# Substitutions in a minibinder against holo-[acyl-carrier-protein] synthase

Target, holo-[acyl-carrier-protein] synthase: MIYGIGLDITELKRIASMAGRQKRFAERILTRSELDQYYELSEKRKNEFLAGRFAAKEAFSKAFGTGIGRQLSFQDIEIRKDQNGKPYIICTKLSQAAVHVSITHTKEYAAAQVVIERLSS

Starting minibinder: GISPFDFLDGDFTPEEIDFFMEYFFELLDAYQAGDDAEFNRILAEFKGKASPELYAKMVLYFAAN

Predicted starting complex, target first:
Amino acid sequence: MIYGIGLDITELKRIASMAGRQKRFAERILTRSELDQYYELSEKRKNEFLAGRFAAKEAFSKAFGTGIGRQLSFQDIEIRKDQNGKPYIICTKLSQAAVHVSITHTKEYAAAQVVIERLSS
Amino acid sequence: GISPFDFLDGDFTPEEIDFFMEYFFELLDAYQAGDDAEFNRILAEFKGKASPELYAKMVLYFAAN
Repeated sequence: MIYGIGLDITELKRIASMAGRQKRFAERILTRSELDQYYELSEKRKNEFLAGRFAAKEAFSKAFGTGIGRQLSFQDIEIRKDQNGKPYIICTKLSQAAVHVSITHTKEYAAAQVVIERLSS
Repeated sequence: GISPFDFLDGDFTPEEIDFFMEYFFELLDAYQAGDDAEFNRILAEFKGKASPELYAKMVLYFAAN
């Protein structure tokens, strides 16, 4: 059963602006594990990575139904990749659920879609 | 679920959105920590610098989330 669906699109320029103006921006969005990956990237790839993770976490928060706030933080959501490079989400705020994510970029935008499905009870 | 960027529609300049987001993250930290005194201190500072419209959006975000 589908619990929720979320979609987000964000401008790469907006993410680059925020990261340049607020030195803690990436730290506020990314988990420690994601930050370690982020810091190893070229500057172009850093912006794409950060924008993609931001879009994915926003899409997750929409699918979760609360948005980022009292119940869910950016730090509760971690995107990893499997051996084939397929993204997946770890979130400790969910139990008995499967989470599906897809992330894409253009030159100007990052977009992500999340589907949360409740496993049968 | 509401994203802060979705919550600010096309009525605000990029500069206003950047200003909003600077305060948003500080407010969010205090909000999630349950530190009402720090939250209210930061919100009062934002109120003193923001347009009434931008301030109203900040208040509505935390009322809704």

All structures and changes in binding are computational predictions, not laboratory measurements.

## D29E + Y31F

The binder mutant D29E + Y31F leaves predicted binding about the same. In helix 1, the longer E29 keeps the salt bridge to target R28 and adds one to target R24. F31 still lies against target G69 and R70 but loses a backbone hydrogen bond with the latter. The starting design remains the parent sequence.

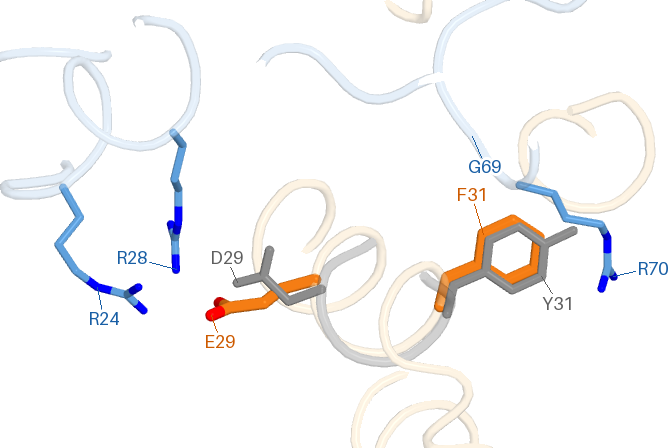
D29E + Y31F near target R24, R28, G69 and R70, with old side chains in gray, new ones in orange and target residues in blue. Dashes in these pictures mark polar contacts in a single prediction; the text follows the consensus of the predictions, so the two can differ.

## D29E + G34D

Predicted binding is essentially unchanged by D29E + G34D. E29 again pairs with target R24 and R28, while the loop residue D34 forms a salt bridge with target R70. Extra charge pairs with these arginines appear to add little, and neither substitution is kept.

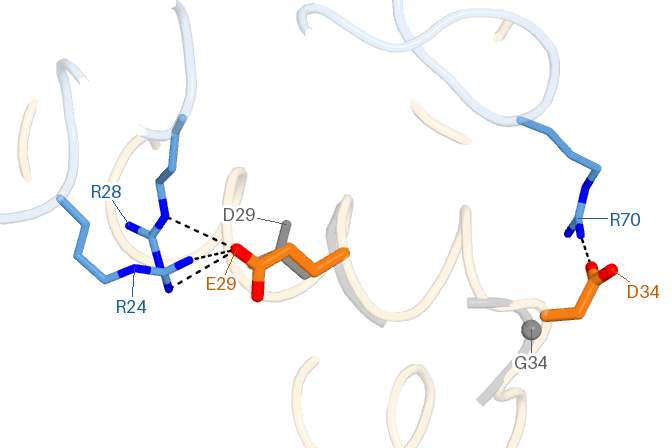
D29E + G34D with target R24, R28 and R70.

## F25R + L28F

With F25R + L28F, predicted binding is far weaker. In the parent sequence, binder F25 rests against target F25, R28, I29 and F74, and its helix 1 neighbor L28 meets target I68. The mutant cannot be placed reliably. A charge in this largely hydrophobic patch is a plausible cause, although added bulk at position 28 may contribute.

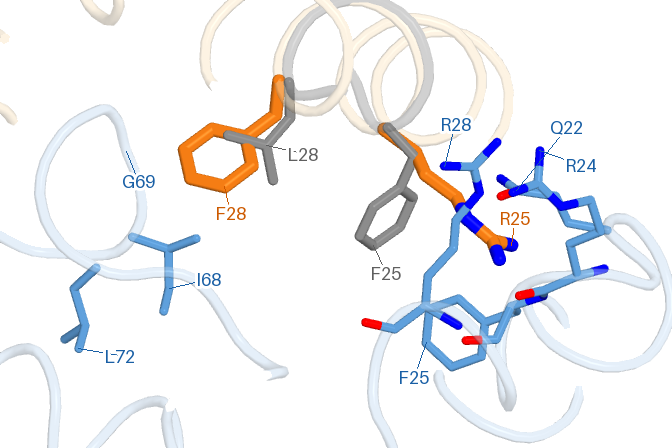
F25R + L28F overlaid on the parent pose, near target F25, R28, I68 and L72.

## E26A + G48A

E26A + G48A makes little difference to predicted binding and is not retained. A26 gives up a salt bridge to target R28, which suggests that this pair is dispensable while binder D29 is present. Position 48, in helix 2, has no consistent target contact before or after.

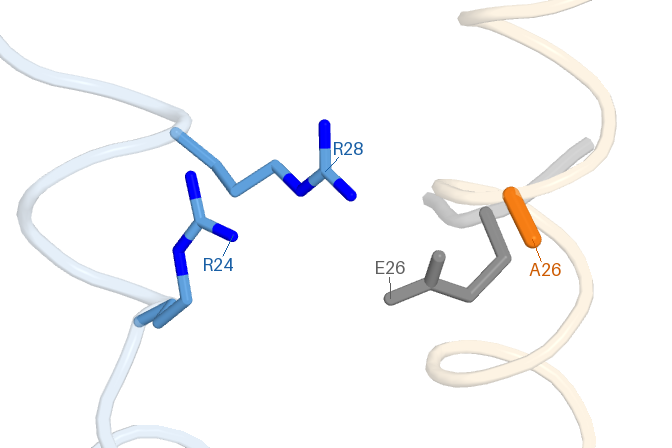
E26A beside target R24 and R28.

## F5L + Y31R

The F5L + Y31R mutant roughly matches the parent sequence in predicted binding and does not replace it. In the N-terminal loop, L5 preserves packing with target R14 and F54 and also reaches target M18, so an aliphatic side chain seems acceptable here. R31 stays against target R70 despite their like charges, though the backbone hydrogen bond is lost.

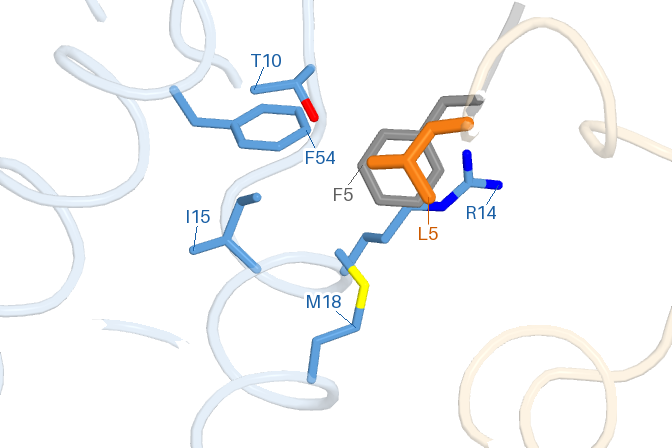
F5L among target T10, R14, I15, M18 and F54.

## G1P + D18N

G1P + D18N gives stronger predicted binding. G1 makes a backbone hydrogen bond with target G65, whereas the proline ring lies across target K62, G65, T66 and G67. In helix 1, N18 trades a hydrogen bond with target S17 for hydrogen bonds with target Q22, still touching target M18 and R21. Either the added packing or the neutral amide could be responsible. This mutant becomes the parent sequence.

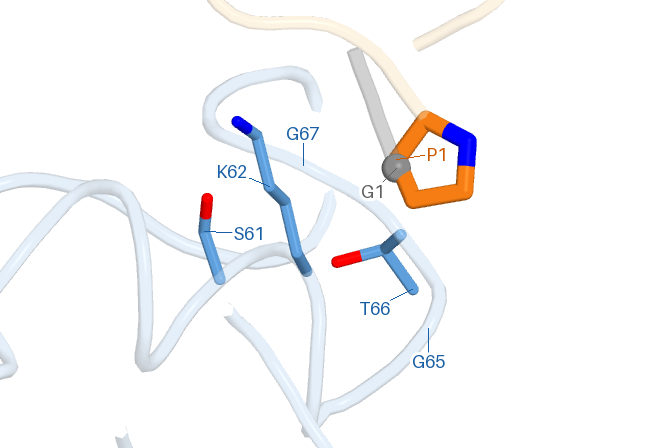
G1P with target S61, K62, G65, T66 and G67.

## E26R + D29P

Predicted binding weakens with E26R + D29P. Both original acids form salt bridges with target R28, and neither replacement holds a target contact. Since E26A is tolerated, likely causes include losing both bridges, placing a positive charge near the target arginine, or distorting helix 1 with proline.

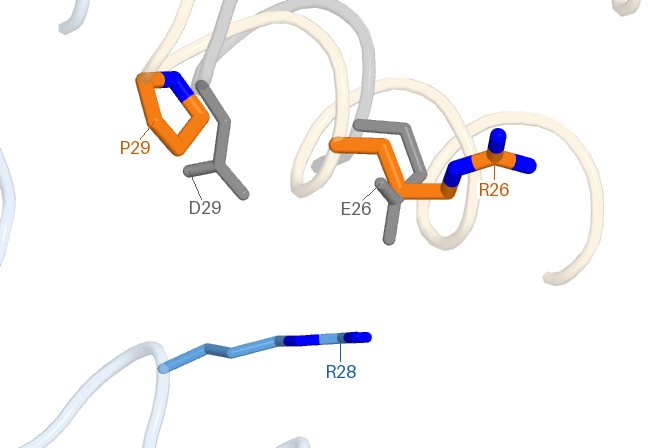
E26R + D29P beside target R28.

## P14V + Y61F

P14V + Y61F results in weaker predicted binding. Position 14 in helix 1 only grazes the target with either side chain. In helix 3, F61 lacks the hydroxyl that bonds to the backbone of target I68. That loss may matter even though binder N65 now bonds to the same residue, but an effect of V14 cannot be excluded.

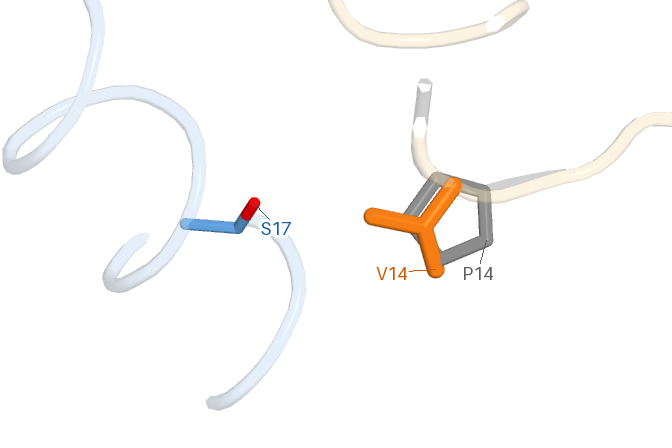
P14V beside target S17.

## D6E + F7V

For D6E + F7V, predicted binding is far stronger. The substituted residues' own contacts do not explain this: E6, like D6, pairs with target K62 near target D8, and position 7 has no persistent contact. Elsewhere, P4 gains packing with target F54, while L8 gains a backbone hydrogen bond and I17 a packing contact with target R14. The N-terminal loop may therefore settle more favorably. Both substitutions join the parent sequence.

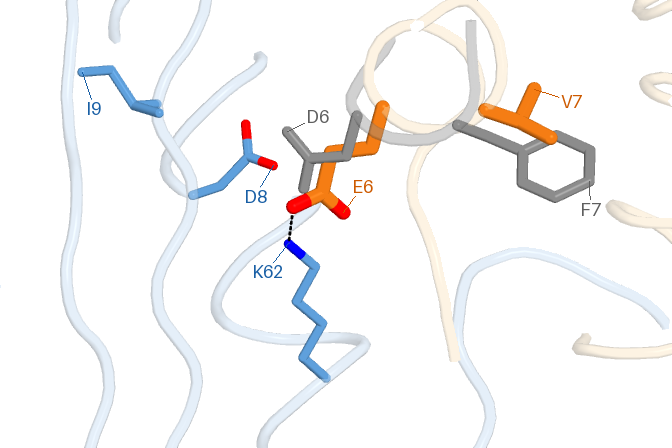
D6E + F7V with target D8, I9 and K62.

## F25I + L28Y

F25I + L28Y makes predicted binding much weaker. In the parent sequence, binder F25 contacts target F25, R28 and I29, and L28 contacts target I68 and G69. No dependable binding geometry emerges for the mutant. Hydrophobicity alone seems insufficient here: branched isoleucine may fill the ring's space poorly, or tyrosine may crowd the target loop.

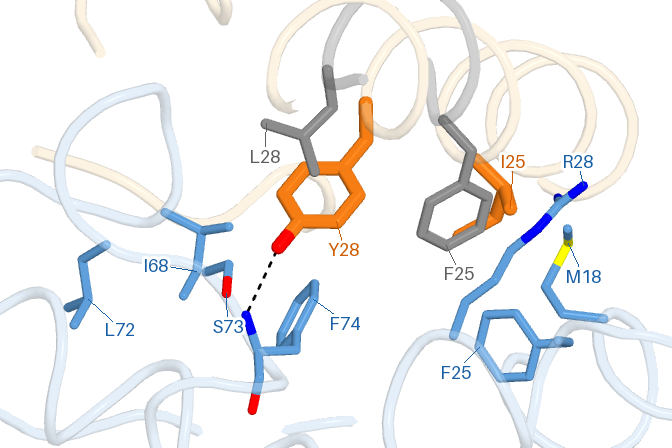
F25I + L28Y near target F25, R28, I68 and F74.

## L8Y + F25D

Much weaker predicted binding follows L8Y + F25D. In the parent sequence, L8 makes a backbone hydrogen bond with target R14 and binder F25 covers the hydrophobic patch, but the mutant's placement is too uncertain to assign contacts. Aspartate probably suits that patch poorly, consistent with the other mutants lacking this phenylalanine, although each carries a second substitution.

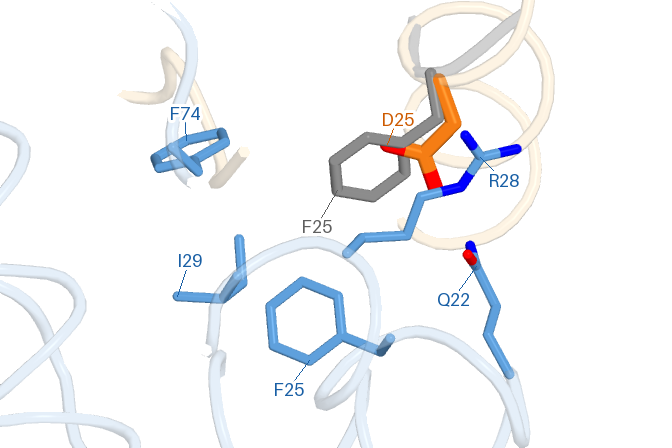
F25D overlaid on the parent pose, with target Q22, F25, R28, I29 and F74.

## L8F + Y31F

The L8F + Y31F mutant has weaker predicted binding. F8 loses the backbone hydrogen bond with target R14, and I17 also loses contact with that arginine. F31 retains packing with target G69 and R70. Because Y31F is tolerated alongside D29E, disturbance of the loop by F8 is the likelier explanation.

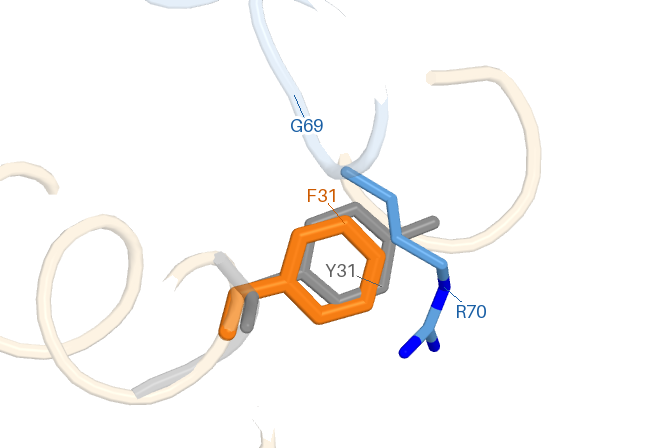
Y31F beside target G69 and R70.

## F5Y + Q32L

Predicted binding is far weaker with F5Y + Q32L. F5 nestles among target T10, R14, I15, M18 and F54, whereas Y5 retains only target R14 and F54, perhaps because its hydroxyl fits this pocket poorly. In helix 1, L32 cannot reproduce the hydrogen bonds from Q32 to the backbone of target G69 and L72. Either loss could account for the decline.

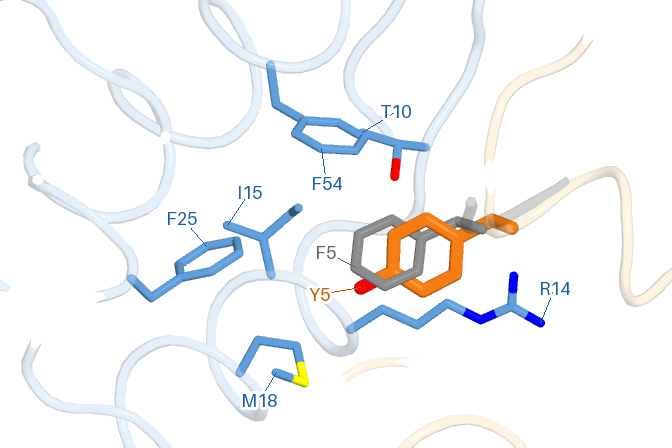
F5Y among target T10, R14, I15, M18, F25 and F54.

## P4N + G34W

P4N + G34W weakens predicted binding. N4 exchanges packing against target F54 for a backbone hydrogen bond with target E58, and W34 leans on target R70. Meanwhile, F5 loses its hydrogen bond with target R14, and Q32 its bond with target L72. These two loop substitutions may add contacts at the expense of more useful ones.

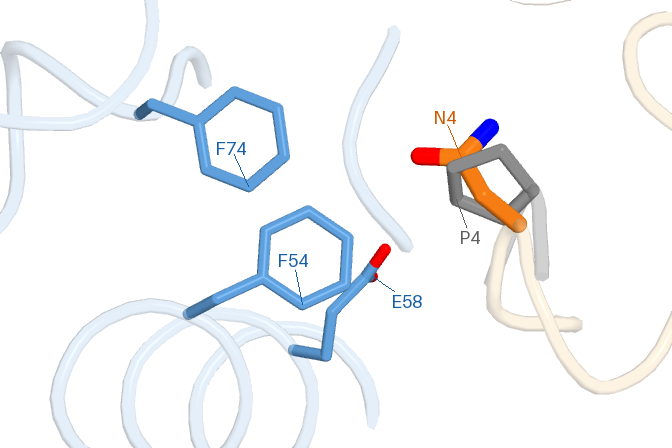
P4N with target F54, E58 and F74.

## E6Y + N65E

With E6Y + N65E, predicted binding becomes much weaker. Y6 forfeits the salt bridge to target K62, and nearby P1, P4 and F5 each lose some packing. The C-terminal E65 gains contact with target G69 and R70, including a hydrogen bond to the latter's backbone. The pattern suggests that an acid at position 6 helps seat the N-terminal loop.

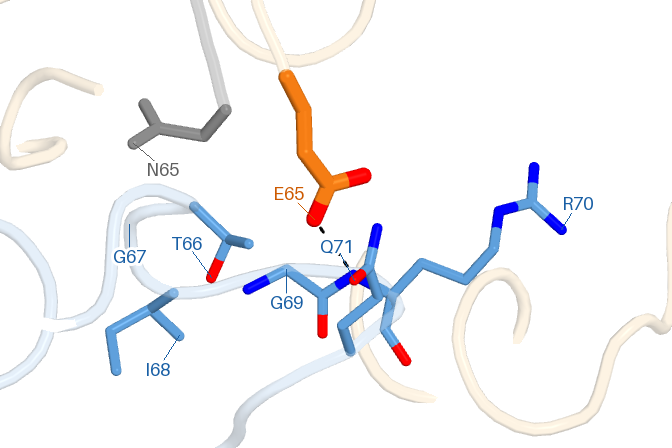
N65E beside the target segment from T66 to Q71.

## S3D + Y61F

S3D + Y61F yields weaker predicted binding. S3 sits against target E58, and aspartate there brings a negative charge close to target D8 and E58. F61 again loses the hydrogen bond to the backbone of target I68. Repulsion and the missing hydroxyl are both plausible causes.

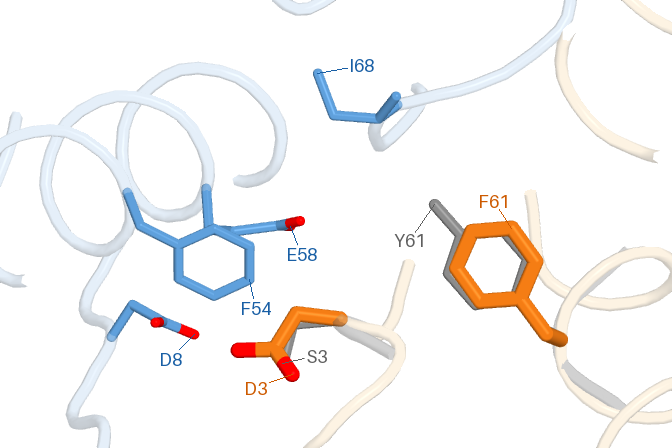
S3D + Y61F with target D8, F54, E58 and I68.

## G1P + D6E + F7V + D18N

The best design in the series carries these four substitutions, and its predicted binding is far stronger than that of the starting minibinder.

Final sequence: PISPFEVLDGDFTPEEINFFMEYFFELLDAYQAGDDAEFNRILAEFKGKASPELYAKMVLYFAAN

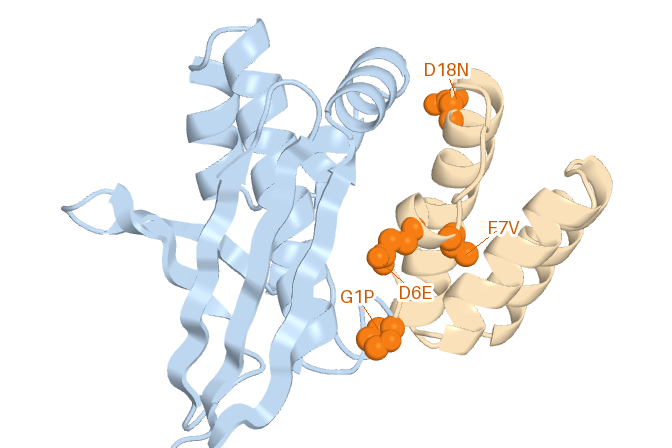
The final complex, with the target in pale blue, the binder in pale orange and side chains that differ from the start as orange spheres.

## What the predictions favor

Because substitutions come in pairs, preferences at single positions are inferences. In the binder's N-terminal loop, the predictions favor prolines at positions 1 and 4, a nonpolar residue at 5 between target R14 and F54, and an acid at 6 facing target K62, best as E6 together with V7. They also favor keeping L8 beside target R14.

Along helix 1, they favor N18 bonding to target Q22, phenylalanine at 25 against target F25 and I29, leucine at 28 against target I68, and an acid at 29 facing target R28. Binder Q32 and Y61 supply polar groups to the backbone of the target loop from I68 to L72, while position 31 tolerates varied side chains.

The predictions disfavor replacing binder F25, enlarging L8 or L28, and introducing tyrosine at 5 or 6, an acid at 3 or proline at 29. Additional salt bridges to target R24 or R70 bring no evident predicted benefit.